The surface this antibody Fv covers belongs to a DUF6894 domain-containing protein from Nitrobacteraceae. It takes in a short strand with its flanking loops, one face of a helix, and the turns that follow that helix. Every structure and outcome described here is computed, with no binding measurement behind it.

Target sequence: MPRYYFHILNGKMLIDDVGVEVADTEAAKLEAVKYAGNVLTSEHPTDMWKGIPWELKVTDGPSPKEGRTLLTLTLTAEINPT

Starting Fv: VH: QVQLQESGAEVMKPGASVKISCKATGYSFTYSDMEWVKQRPGHGLEWIGEIVPYFGSTYYNEKFKGKATFTADTSSNTAYMQLSSLTSEDSAVYYCARSLLGNAYWGQGTTLTVSS VL: DIELTQSPATLSVTPGDSVSLSCRASQSVILILHWYQQKSHESPRLLIKYADDLASGIPSRFSGSGSGTDFTLSINSVETEDFGMYFCQQSFGFTSTFGGGTKLEIK

Residues are numbered sequentially along each chain, not by an antibody scheme. In the starting model, heavy-chain D33, E35 and E50 form salt bridges with target K12, while heavy-chain Y31, Y54 and F55 lie against the helix around target Y35. Light-chain CDR-L3 runs along target G11 to I15, and CDR-L1 and CDR-L2 meet target K50. Each mutant is built on and compared with the baseline, the best design so far.

Heavy-chain S57N is expected to reduce affinity. This CDR-H2 serine rests against target D16, and asparagine keeps that contact without adding a hydrogen bond. The longer amide may be harder to accommodate beside the aspartate, though the contacts alone do not explain the decline.

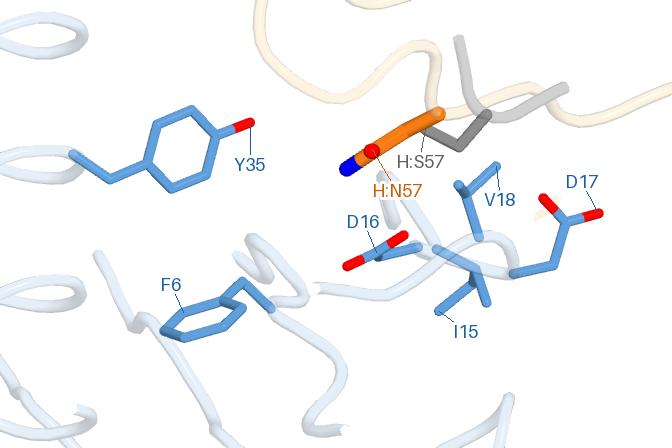
Heavy-chain S57N near target I15, D16 and D17, with the old side chain in gray, the new one in orange and target residues in blue. In every panel, a dashed line is a polar contact in that particular model; the text follows the consensus of the predictions, so the two can differ.

Heavy-chain S32Y is predicted to be highly damaging. The CDR-H1 serine donates a hydrogen bond to target E43, whereas the mutant yields no reliable model of the complex. A tyrosine ring probably needs more room than this spot near the end of the helix offers.

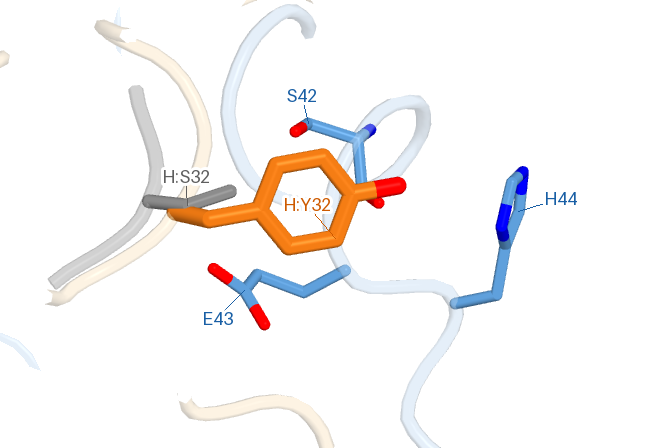
Heavy-chain S32Y laid onto the baseline pose, with target S42, E43 and H44.

The combination of heavy-chain F55Y and light-chain I32F/Y50H underperforms badly in silico. In the baseline, heavy-chain F55 sits among target F6, D16, V20 and Y35, light-chain I32 touches target G11 and I52, and light-chain Y50 lies against target D47 and K50. The mutant cannot be placed with confidence. A hydroxyl in the largely nonpolar F55 pocket could be costly, as could the bulkier ring at light-chain 32, but the effects cannot be separated.

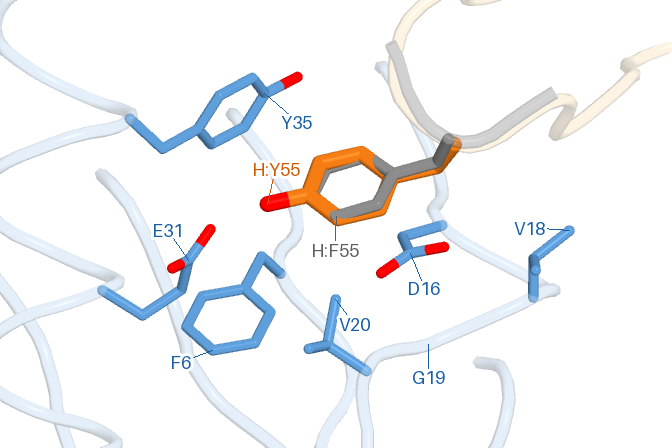
Heavy-chain F55Y superimposed on the baseline pose, with target F6, D16, V20 and Y35.

With light-chain G93S, the Fv is expected to be a much weaker binder. This CDR-L3 glycine forms main-chain hydrogen bonds with the backbone of target G11 and M13, and the serine version has no dependable binding mode. Glycine allows close approach and unusual backbone angles, so even a small side chain may prevent the pairing.

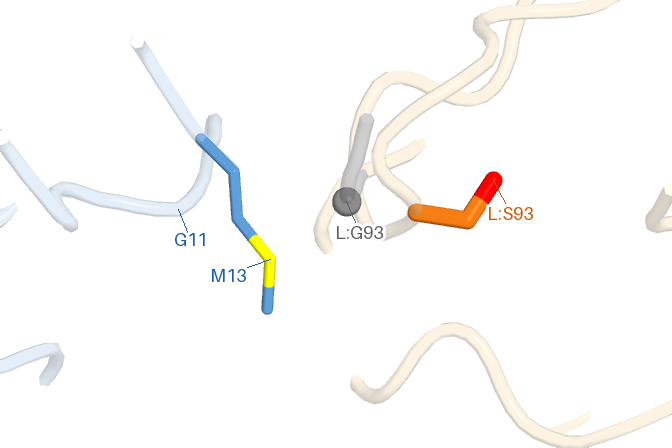
Light-chain G93S beside target G11 and M13.

Heavy-chain E50L is predicted to be harmful. The CDR-H2 glutamate's salt bridge with target K12 gives way to a leucine contact with target L14, and the Fv shifts. Heavy-chain V52 now reaches target I8 and Y35, and heavy-chain Y59 reaches target L14. Heavy-chain D33, however, loses its own hold on target K12 and L14, while moving away from the like charge of target E43. The added nonpolar contact apparently does not repay the disruption around the lysine.

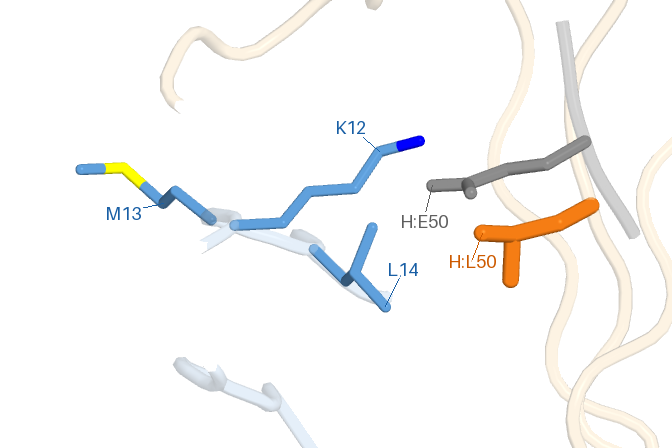
Heavy-chain E50L with target K12, M13 and L14.

Heavy-chain Y54D is expected to reduce affinity sharply. The CDR-H2 tyrosine hydrogen-bonds to target E31 and leans on target Y35; with aspartate, no trustworthy complex emerges. The mutation removes both ring and donor and brings a negative charge toward a glutamate, any of which could account for the result.

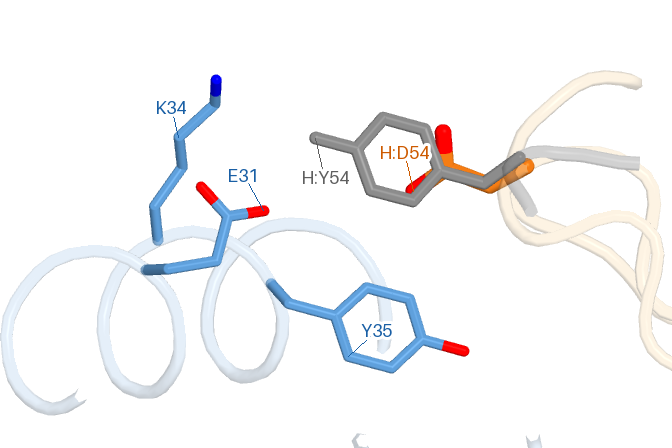
Heavy-chain Y54D laid onto the baseline pose, with target E31, K34 and Y35.

The heavy-chain mutant S32Y/G56I/T58Y is predicted to be severely damaging. Besides replacing the serine that bonds to target E43, it enlarges CDR-H2 residues that only graze target V18 and D17. Its position on the target is left unresolved. S32Y does the same alone, so this says little about G56I or T58Y.

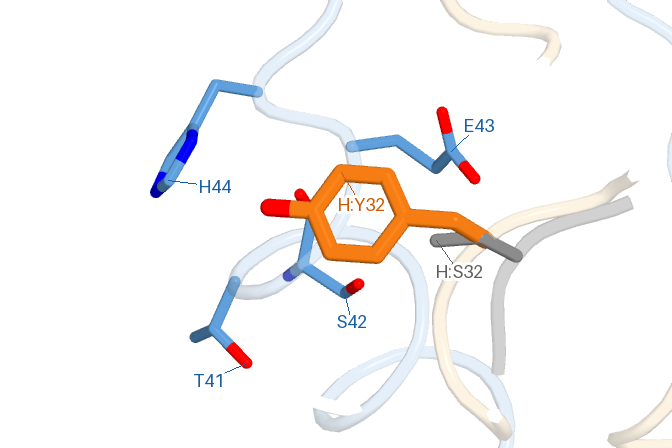
Heavy-chain S32Y overlaid on the baseline pose, near target T41, S42, E43 and H44.

Heavy-chain R98S outperforms the baseline in silico and takes its place. The arginine, at the base of CDR-H3, hydrogen-bonds to the backbone of target S42, while the serine makes no consistent contact with the target. Losing a bond does not itself explain a gain. One possibility is that removing a long, charged side chain lets the neighboring loops settle more comfortably against the helix.

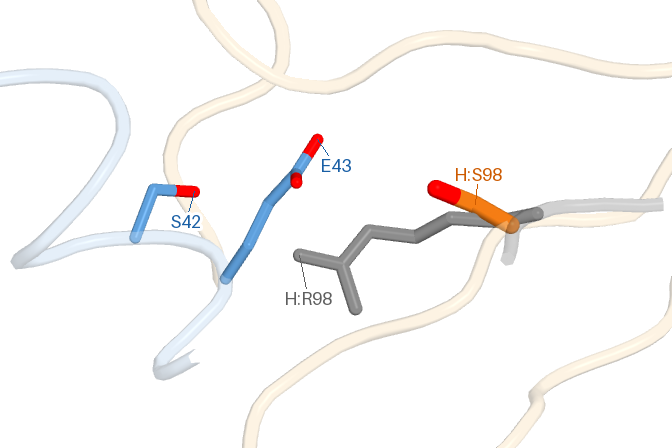
Heavy-chain R98S near target S42 and E43.

For heavy-chain Y31R, the expectation is a far weaker binder. In the starting model this CDR-H1 tyrosine covers target Y35, N38 and V39 on the helix face, but the arginine mutant produces no credible complex. A flexible, charged side chain is likely a poor substitute for a flat ring on this uncharged patch.

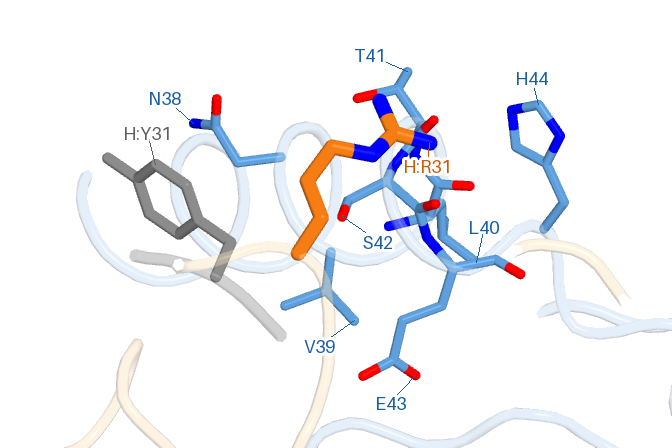
Heavy-chain Y31R laid onto the baseline pose, with target N38, V39, S42 and E43.

Heavy-chain S32G/S98R together with light-chain L31I is predicted to be very harmful. Heavy-chain S32, which in this baseline bonds to target S42, becomes a glycine whose backbone bonds to target E43. The restored arginine forms a salt bridge with target E43, and heavy-chain Y31 gains a hydrogen bond to target N38. In CDR-L1, isoleucine keeps the leucine's contacts with target K50 and I52, but light-chain I30 loses target I52 and light-chain D53 loses its salt bridge with target K50. The decline agrees with the earlier preference for serine at heavy-chain 98, without isolating it, and shows that a new salt bridge need not mean a better design.

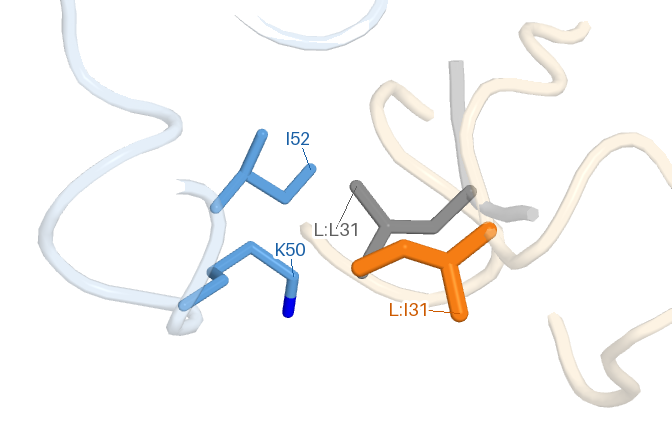
Light-chain L31I against target K50 and I52.

Heavy-chain S28M/F55Y/S57R underperforms by a wide margin in silico. S28 in CDR-H1 only brushes target S42, F55 fills the pocket by target F6 and V20, and S57 abuts target D16. Although arginine could in principle pair with that aspartate, the mutant finds no convincing placement. F55Y and a larger residue at position 57 have each appeared in an unfavorable mutant already, so either or both may contribute.

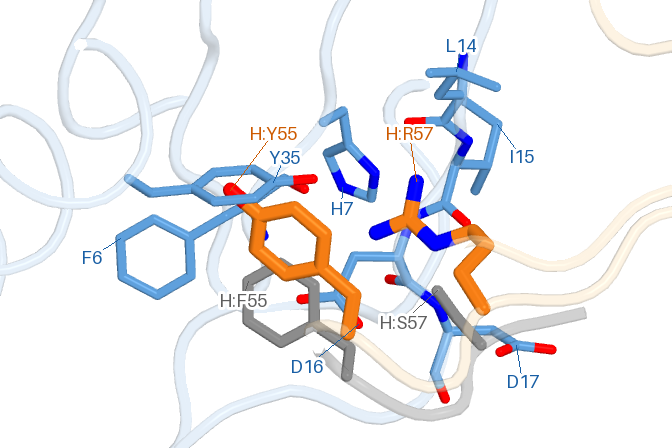
Heavy-chain F55Y/S57R superimposed on the baseline pose, with target F6, I15, D16, D17 and Y35.

Heavy-chain T58R/L101Y with light-chain F94L is expected to enhance affinity, and the whole set is carried forward. In CDR-H3, heavy-chain L101 makes a main-chain hydrogen bond with target E43 and touches target H44. The tyrosine bonds through its backbone to target S42 instead and lies against both S42 and H44. Heavy-chain R58, like the threonine, scarcely reaches target D17, and light-chain L94 keeps the phenylalanine's contacts with target M13 and I15. Elsewhere, heavy-chain E50 gains target L14, heavy-chain D33 moves clear of target E43, and heavy-chain Y54 loses target Y35. Broader coverage of the helix end and less acid repulsion are plausible causes, but no single mutation can be credited.

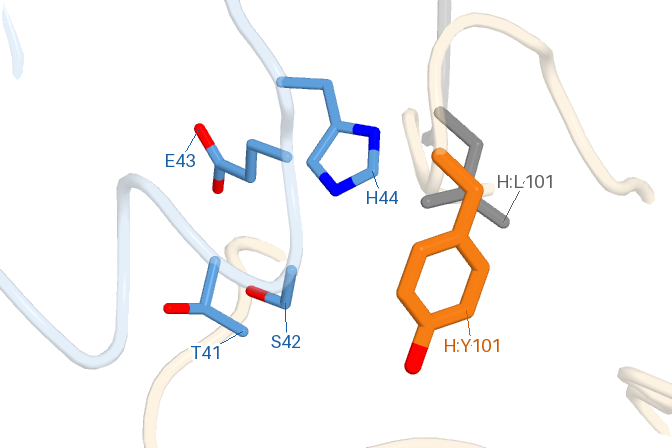
Heavy-chain L101Y with target T41, S42, E43 and H44.

Heavy-chain L100I plus light-chain L31I/Y50S is predicted to be advantageous, and this mutant becomes the baseline. In CDR-L2, the tyrosine lying on target T46 and D47 becomes a serine that hydrogen-bonds to D47, while the backbone bond to target K50 persists. Light-chain I31 still meets target K50 and I52, and heavy-chain I100 touches target S42 more lightly than the leucine does. Heavy-chain Y101 adds a main-chain bond to target E43, and heavy-chain Y54 regains target Y35. These gains seem to outweigh light-chain D53 losing its bond to target T46 and approaching the like charge of D47. A small donor suits an aspartate, although the serine's share of the benefit is unknown.

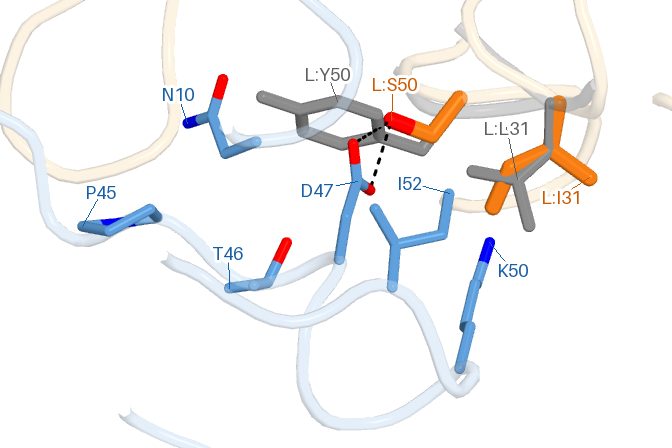
Light-chain L31I/Y50S with target T46, D47, K50 and I52.

Light-chain S50N/F92Y/L94D is expected to be a markedly weaker binder. N50 bonds to target T46 in place of D47 and keeps the backbone bond to target K50, while Y92 stays on target G11. D94 hardly touches target M13 and leaves I15, and the adjacent light-chain G93 loses its backbone pairing with target G11 and M13. A new contact between light-chain I32 and target I52, and light-chain D53 moving away from target D47, do not compensate. A carboxylate on a nonpolar patch is the likeliest cause, though it is not tested alone.

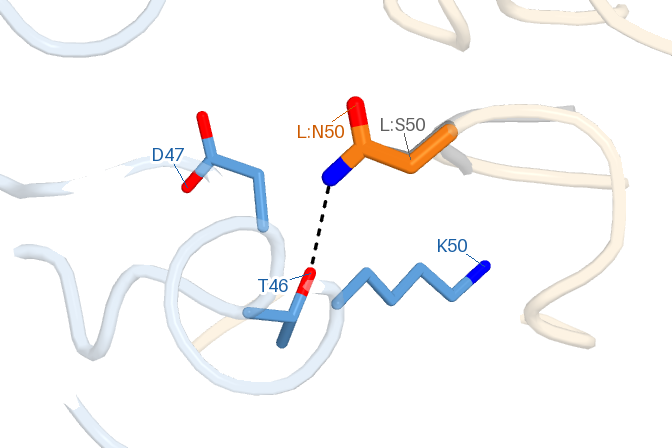
Light-chain S50N near target T46, D47 and K50.

Heavy-chain F55L with light-chain I32T/L94I is predicted to be strongly damaging. Heavy-chain L55 retains target D16 and Y35 but no longer reaches F6 or V20. Light-chain T32 keeps only a faint touch on target D47, and light-chain I94 loses the leucine's hold on target M13 and I15. Heavy-chain D33 also loses target L14, and heavy-chain Y101 its bond to target E43. Conservative as the mutations look, the packing thins in several places, suggesting that shape matters here as well as hydrophobicity.

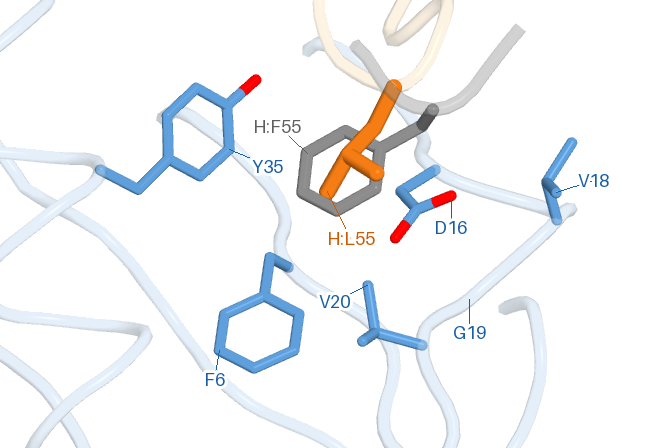
Heavy-chain F55L with target F6, D16, V20 and Y35.

The best design overall carries heavy-chain T58R/R98S/L100I/L101Y and light-chain L31I/Y50S/F94L. It far outperforms the starting Fv in silico, and its interface is modelled with confidence.

Final Fv: VH: QVQLQESGAEVMKPGASVKISCKATGYSFTYSDMEWVKQRPGHGLEWIGEIVPYFGSRYYNEKFKGKATFTADTSSNTAYMQLSSLTSEDSAVYYCASSIYGNAYWGQGTTLTVSS VL: DIELTQSPATLSVTPGDSVSLSCRASQSVIIILHWYQQKSHESPRLLIKSADDLASGIPSRFSGSGSGTDFTLSINSVETEDFGMYFCQQSFGLTSTFGGGTKLEIK

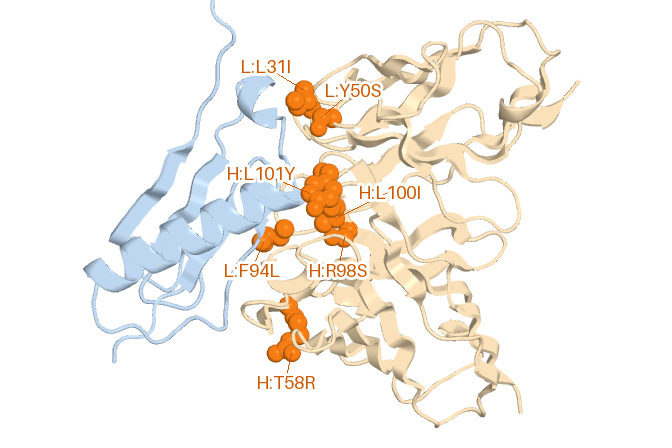
The whole final complex, with the target in pale blue, the binder in pale orange and the side chains that differ from the start as orange spheres.

The predictions favor a binder that surrounds target K12 with acids, at heavy-chain 33, 35 and 50, and pairs with the neighboring backbone through a glycine at light-chain 93. Along the helix they favor tyrosines at heavy-chain 31 and 54 and small serines at heavy-chain 32 and 98, with serine also preferred at heavy-chain 57 beside target D16. Evidence from combined mutations, which is less direct, supports phenylalanine at heavy-chain 55 for the pocket by target F6 and V20, leucine or phenylalanine at light-chain 94 over target M13 and I15, and tyrosine at heavy-chain 101 against target S42 and H44. The best model also meets target D47 with light-chain K49 and S50, and target K50 with light-chain D52 and D53. The changes to avoid, on these predictions, are bulk at heavy-chain 32, a side chain at light-chain 93, charges in place of the rings on the helix or the nonpolar residue at light-chain 94, and trading the salt bridges around target K12 for extra packing.